The target is a helix-turn-helix transcriptional regulator.

Target sequence: MAVVAGGVVDHDARFQRAIELIGKRWTGAVVKALMSKPARFNQLLAGIPGISDRVLTERLRELETEGLVERLVDPGPPVRVSYRLTARGRAVQPILFAMHGLGRQLTPAASAQASRTLTGPLVP

Starting minibinder: EEEEEEEDYSEEEMKGMAKFVKKLRKELKPAFKKLGLDQKKYKNPQNTMRRYQKLAKKNPELRKAMIAAILKQLRKVLQ

Backbone model:
């Protein structure tokens, strides 16, 4: 077992939460839509075929909570709200692209396998 | 040539993709050697990811190696 001071349980929990978000439907589309430039909610809604207002709201909140997206408020008039990827969010995009092309969504089994891989075979 | 199918990446997407492909190439090296595939044929960052994905669909061992490499990089990025 690797001896890692502090946060071992926290690292696994954050990874699991982030993996679940990244594996959810629409997450990849939202991240991709934000790669070029910041976008307003309605621009994202119009630019992602089939996504609902409710799901887009939820994904943006989850992405913001995980530090992948940030909400920008430009003072007006009128006040404008937009969203953009953080540096971490931009780093995740090519990884999501790779996953999409494989026809793979992250599942609890895939998350458990990743944890075993990082904990088991990588423990010298 | 057909091997030069190119993705229409923005400048930011290309920067991120190039960095990730470099790491992915390193992680996939053992699988390419085991399969007898020449990794040097996959150097153009504009199409390497798509070509790797096509190979992975034909080669389960490469697919498993790609999934492992992807999850490893996700953990690094999300820490």
């Amino acid at each position: 077992m690797a001896v890692v001071a502090g946060g071992v349980v926290d690292h696994d929990a954050r990874f699991q939460r982030a993996i679940e978000l990244i594996g959810k439907r629409w997450t990849g589309a939202v991240v991709k839509a934000l790669m070029s430039k910041p976008a307003r909610f309605n621009q994202l809604l119009a630019g992602i075929p089939g996504i609902s207002d409710r799901v887009l709201t939820e994904r943006l909140r989850e992405l913001e909570t995980e530090g992948l997206v940030e909400r920008l408020v430009d003072p007006g008039p009128p006040v404008r709200v937009s969203y953009r990827l953080t540096a971490r969010g931009r780093a995740v995009q090519p990884i999501l692209f790779a996953m999409h092309g494989l026809g793979r969504q992250l599942t609890p089994a895939a998350s458990a396998q990743a944890s075993r891989t990082l904990t088991g075979p990588l423990v010298p | 040539e057909e091997e030069e199918e190119e993705e229409d990446y923005s400048e930011e997407e290309m920067k991120g993709m190039a960095k990730f492909v470099k790491k992915l190439r390193k992680e996939l090296k053992p699988a390419f050697k085991k399969l007898g595939l020449d990794q040097k044929k996959y150097k153009n960052p504009q199409n390497t990811m798509r070509r790797y994905q096509k190979l992975a669909k034909k080669n389960p061992e490469l697919r498993k190696a790609m999934i492992a490499a992807i999850l490893k990089q996700l953990r690094k990025v999300l820490q």

Every structure and every effect on binding here is a computer prediction, not a measurement.

The first design makes the substitutions L74→D and R75→K in the binder's third helix. L74 rests against target I19 and I95, while R75 forms a salt bridge with target D12 and touches F15 and L118. The predicted interaction loses much of its strength against the starting design, which remains the incumbent, the best design so far. The variant cannot be placed reliably on the target. A likely cause is the cost of burying a charged aspartate among hydrophobic side chains, though either substitution could contribute.

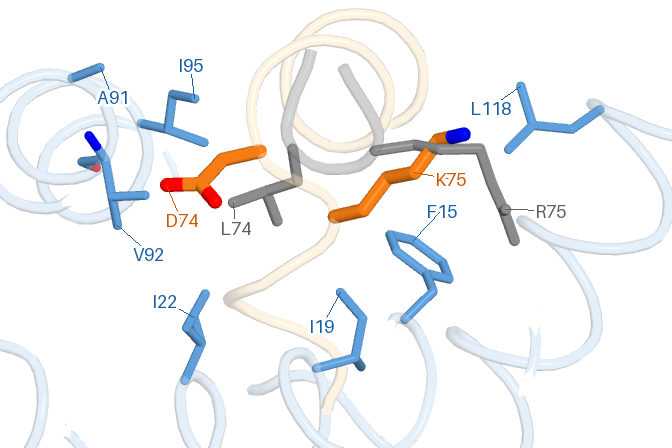
L74→D and R75→K laid onto the starting pose near target F15, I19 and I95, with old side chains gray, new ones orange and target residues blue. Only one of the repeated predictions is pictured each time, with dashes for its possible hydrogen bonds; the discussion ignores those that don't recur across predictions.

The next design changes the first helix with E12→Q and E13→R. E12 grazes target M35 and R90, and E13 makes a salt bridge with target K32 while touching M35. Once both are made, the binder is expected to grip far more loosely than the incumbent does. Q12 hydrogen-bonds to target R90 and R13 reaches target M35 and S36, but the salt bridge is gone. Putting a positive charge near the target's lysine probably costs more than the new contacts return.

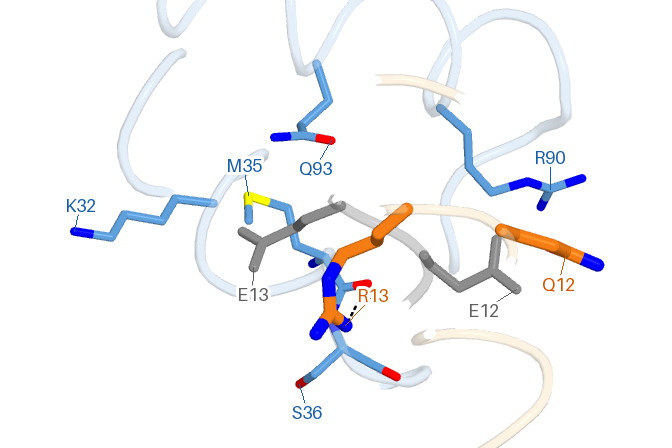
E12→Q and E13→R beside target K32, M35, S36 and R90.

Q73→H and R75→K alter a glutamine that brushes target I95 and the arginine paired with target D12. Introducing them is predicted to leave binding intact, and the incumbent stays. H73 settles against target I95, and K75 keeps only target F15. The D12 salt bridge thus looks dispensable, which points to L74→D as the likelier problem in the first design.

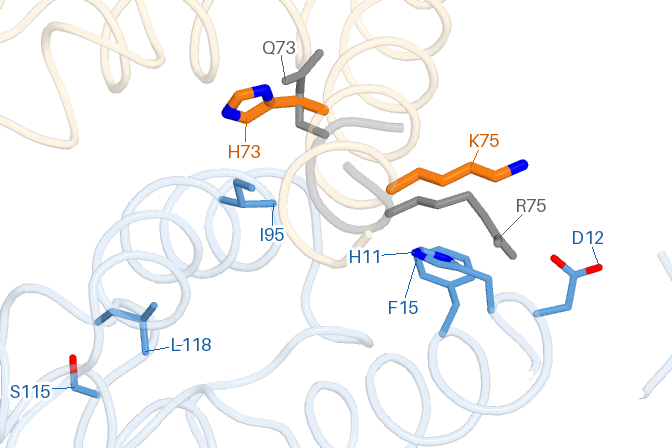
Q73→H and R75→K with target D12, F15, I95 and L118.

M17→A and F20→Q come together in the first helix, where M17 lies on target P94 and F97, and F20 on target P94, I95 and A98. Of incumbent and variant, the better predicted binder is the incumbent, by a wide margin. No dependable bound arrangement emerges. Shortening one side chain and making the other polar probably strips the cover from this hydrophobic patch.

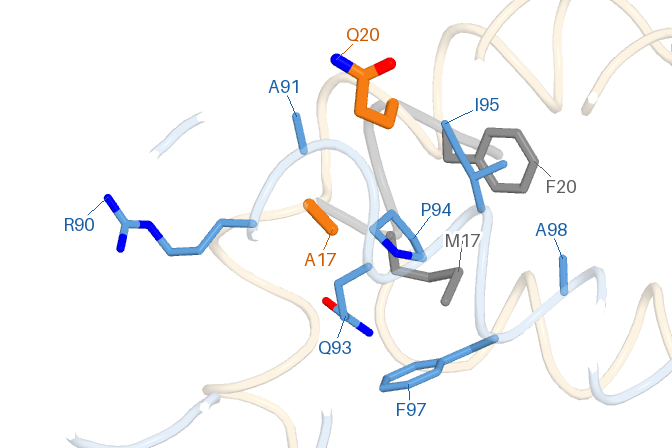
M17→A and F20→Q near target P94, I95, F97 and A98.

F20→L alone replaces the same ring over target P94, I95 and A98. The modelled interaction gains strength, and this design becomes the incumbent. L20 keeps target P94 and I95 but releases A98. Third-helix contacts shift too, with binder L71 and L74 both reaching target F15. Leucine may preserve the hydrophobic contact while letting the helices seat more comfortably.

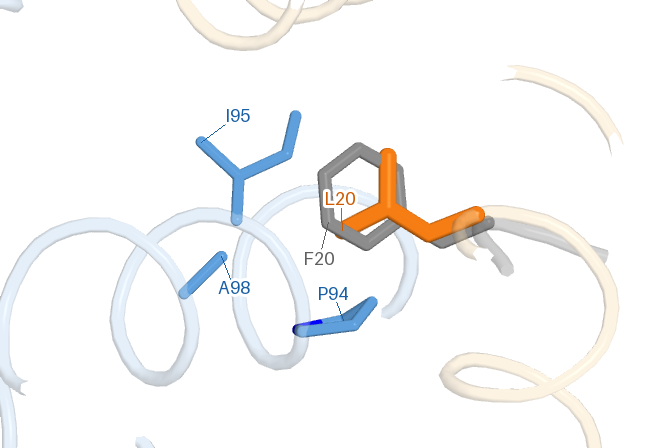
F20→L against target P94, I95 and A98.

G16→Q changes a first-helix glycine that skims target P94, and Q46→I a second-helix residue with no lasting target contact. With both made, the binder is predicted to grip more tightly than the incumbent, and the pair is carried forward. Q16 lies across target M35, R90 and P94, and I46 meets target F97. Each plausibly fills unused space, and replacing glycine may steady the helix, but their contributions cannot be separated.

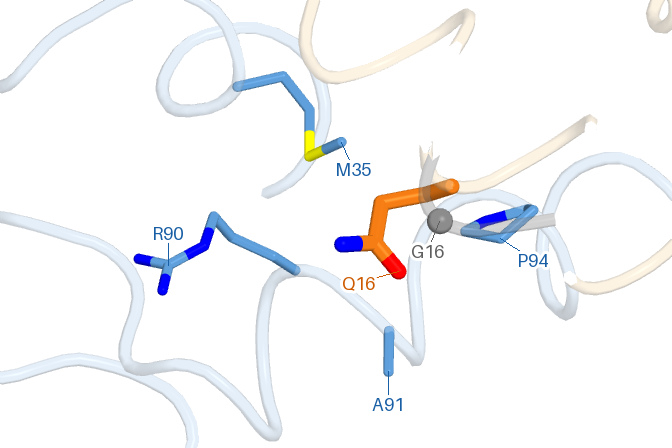
G16→Q among target M35, R90 and P94.

Q16→N shortens the side chain now spanning target M35, R90 and P94, while A68→K changes a third-helix residue that stays clear of the target. Introducing them leaves computed binding about the same, so neither is kept. N16 holds only target P94, and K68 finds no partner. The full reach of glutamine appears unnecessary.

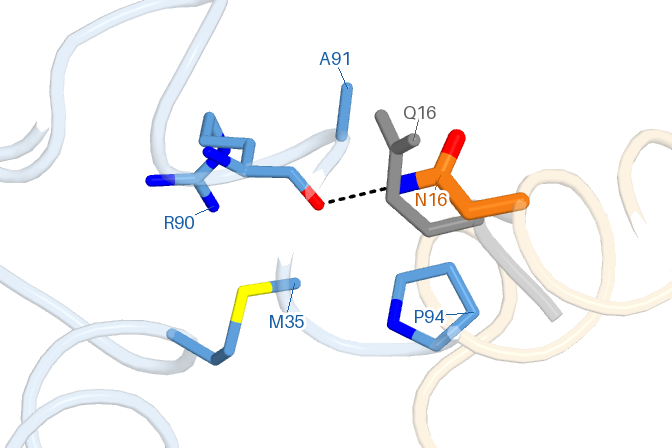
Q16→N near target M35, R90 and P94.

I46→V trims the residue resting on target F97. Neither variant nor incumbent is predicted to be the better binder, and isoleucine stays. V46 still touches target F97, so a smaller branched hydrophobic side chain seems to suffice.

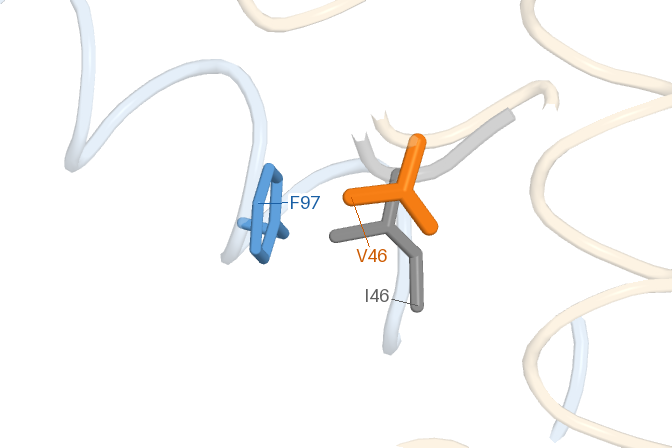
I46→V beside target F97.

Q53→M and A56→S both fall in the second helix. Q53 hydrogen-bonds to the target backbone at F97 and A98 and touches G101 and L102, while A56 only just reaches target L102. The predicted interaction keeps the strength of the incumbent, which stands. M53 lies against target F97, G101 and L102, and S56 remains marginal. Nonpolar contact may make up for the lost hydrogen bonds.

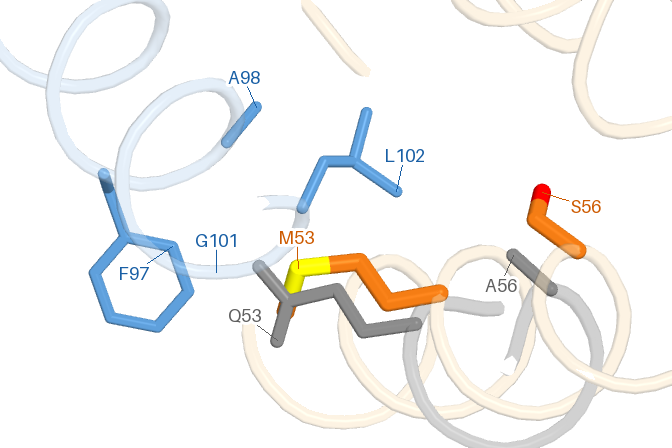
Q53→M and A56→S with target F97, A98, G101 and L102.

I67→A cuts back a third-helix residue in faint contact with target M99 and L102. Once it is made, the binder is expected to hold about as tightly as before, and the incumbent is retained. A67 touches target L106. The isoleucine's bulk apparently adds little.

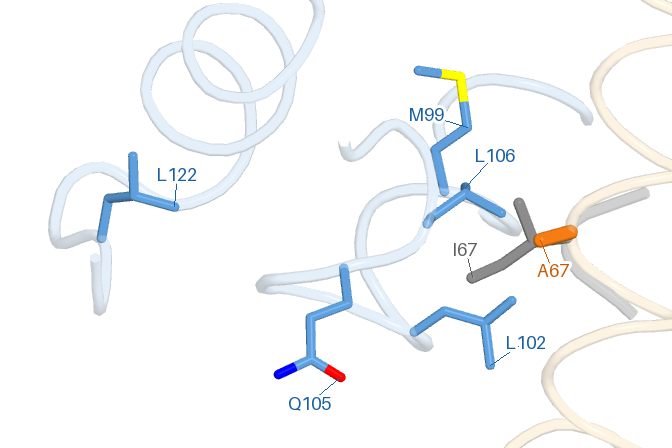
I67→A near target M99, L102 and L106.

Next door, M66→Y replaces a methionine that leans on target L102. Introducing it is predicted to leave binding intact, and it is not adopted. Y66 keeps that contact and hydrogen-bonds to the backbone of target A98, while binder R63 loses its hydrogen bond to the backbone of target L102. Gains and losses may cancel.

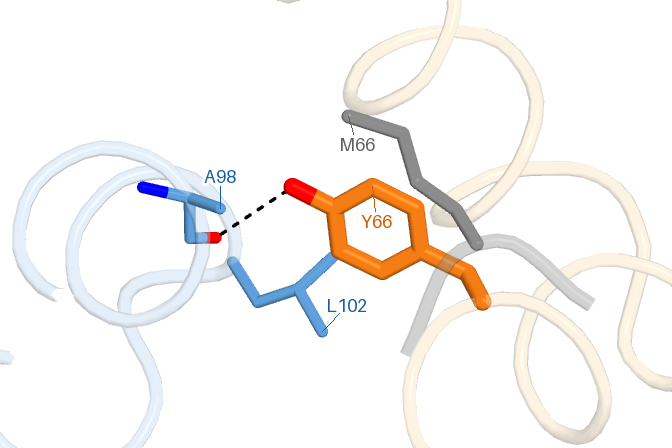
M66→Y beside target A98 and L102.

E12→Q returns, this time with Q73→R. In the incumbent, E12 touches target M35 and forms a salt bridge with target R90, and Q73 grazes target I95. The prediction favors neither design, so the incumbent holds. Q12 keeps both neighbours without the salt bridge, and R73 rests on target I95. Tolerance of Q12 here suggests that E13→R drove the earlier loss, although the surrounding sequence has since changed.

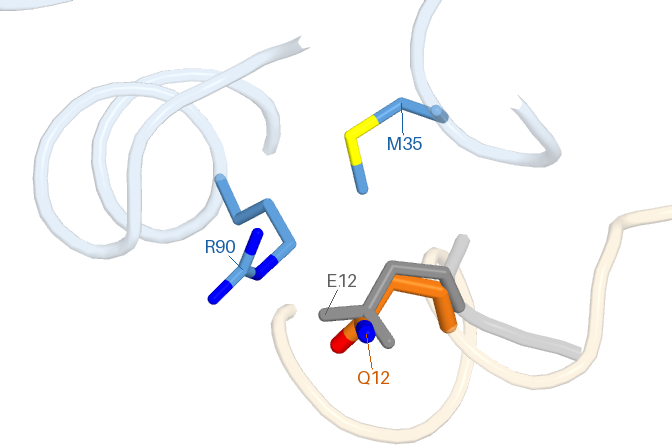
E12→Q with target M35 and R90.

Y9→V alters a loop residue that brushes target K32 and F97, and R75→N an arginine that now contacts only target F15. The modelled interaction matches the incumbent's in strength, and both are set aside. V9 makes no consistent contact, while N75 still meets target F15. Position 75 seems not to need a positive charge.

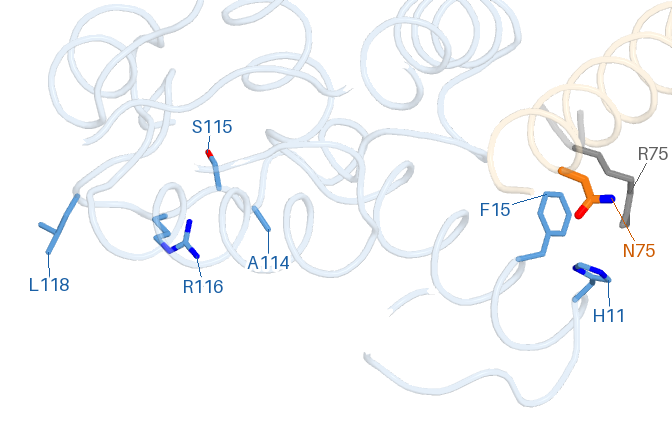
R75→N near target H11, F15 and L118.

K57→R changes a second-helix lysine that skims target G101, and L78→W a third-helix leucine set against target F15, A18 and I22. With these made, the predicted grip is about as tight as the incumbent's, and neither is kept. R57 hydrogen-bonds to the backbone of target G101. W78 spreads over target R14, A18, I22, L68 and V92 and hydrogen-bonds to target E66. The contacts do not explain why this wider footprint brings no gain.

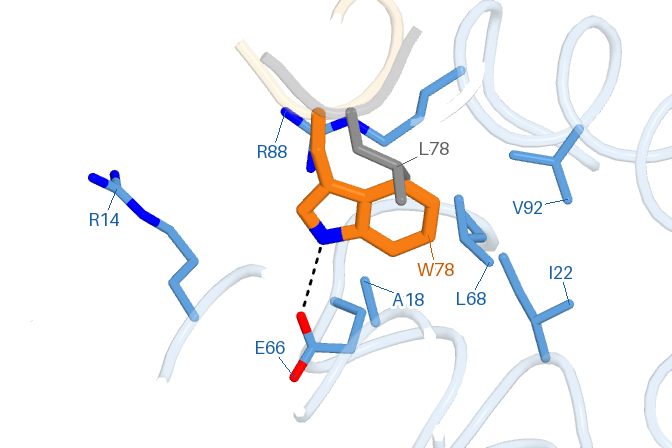
L78→W among target R14, A18, I22, E66, L68 and V92.

E12→D shortens the acid that touches target M35 and pairs with target R90. Introducing it leaves predicted binding about level, so glutamate stays. D12 lets go of M35 but retains the salt bridge. Since glutamine is also tolerated, neither length nor charge appears critical here.

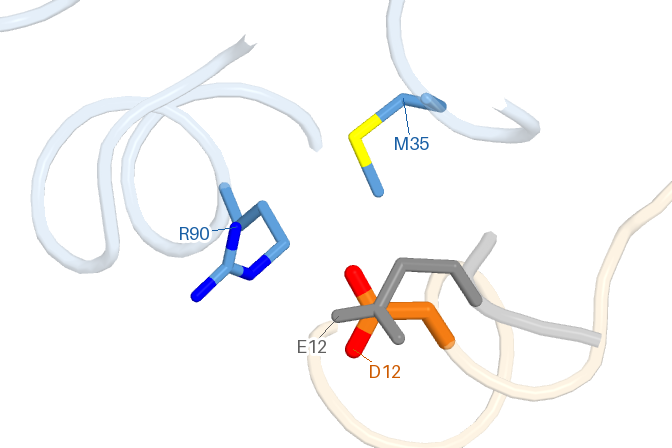
E12→D beside target M35 and R90.

K72→E and L78→M both sit in the third helix. K72 has no stable target contact, and L78 lies on target F15, A18 and I22. Of the two designs, the better predicted binder is the variant, which becomes the incumbent. E72 stays off the target. M78 touches target A18, L68 and R88, and its backbone hydrogen-bonds to target R14, while binder L71 gains target F15 and binder L74 gains target A18. Flexible methionine may let the helix end settle better than leucine or tryptophan does, but the charge reversal at 72 could also contribute.

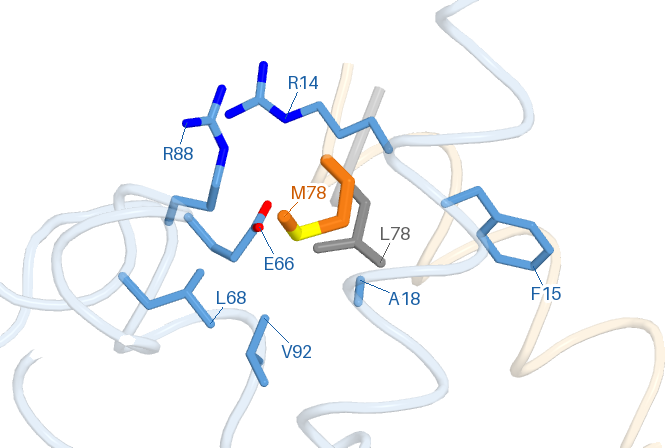
L78→M among target R14, A18, L68 and R88.

L20→R replaces the leucine on target P94 and I95, and R63→P a third-helix arginine that hydrogen-bonds to target Q105 and the backbone of L102. The predicted interaction is far weaker than the incumbent's, and both are dropped. The variant has no trustworthy placement. A charge on the hydrophobic patch and a proline that removes side-chain hydrogen bonds and may distort the helix are each plausible causes.

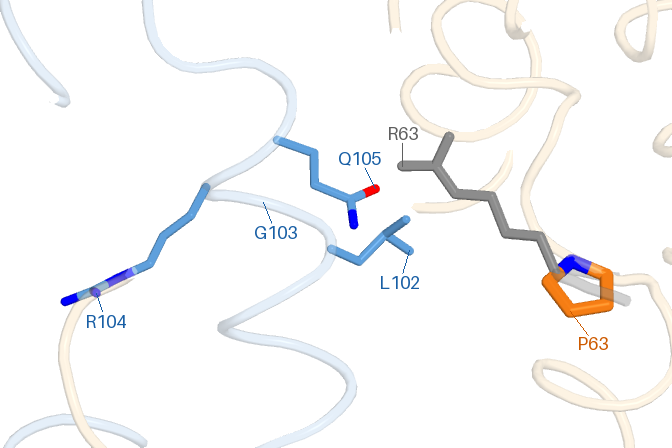
R63→P near target L102 and Q105.

The best design overall carries G16→Q, F20→L, Q46→I, K72→E and L78→M, and is predicted to bind far better than the start.

Final sequence: EEEEEEEDYSEEEMKQMAKLVKKLRKELKPAFKKLGLDQKKYKNPINTMRRYQKLAKKNPELRKAMIAAILEQLRKVMQ

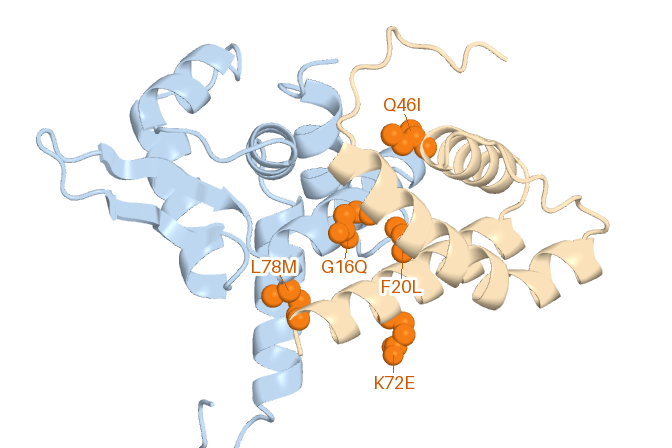
The whole final complex, with the target pale blue, the binder pale orange and side chains that differ from the start as orange spheres.

The predictions favor hydrophobic cover along the target helix from P94 to L102, supplied by binder M17, L20, I46, M49, M66 and I70, with L74 linking target I95 to the patch around F15. Leucine is preferred to phenylalanine at binder position 20, and isoleucine or valine serves at 46. Glutamine or asparagine suits 16, and methionine is favored at 78, at least alongside E72. Around this core, binder E13 pairs with target K32, Q53 and R63 hydrogen-bond to the target backbone, and the backbone of binder V77 and Q79 engages target R88.

Binder positions 12, 53, 66, 67, 73 and 75 accept the alternatives tried without predicted gain, so added contacts alone are no sign of improvement. The changes to avoid, each inferred from paired substitutions, are charged or polar side chains at 20 and 74, truncation at 17, a positive charge at 13 and proline at 63.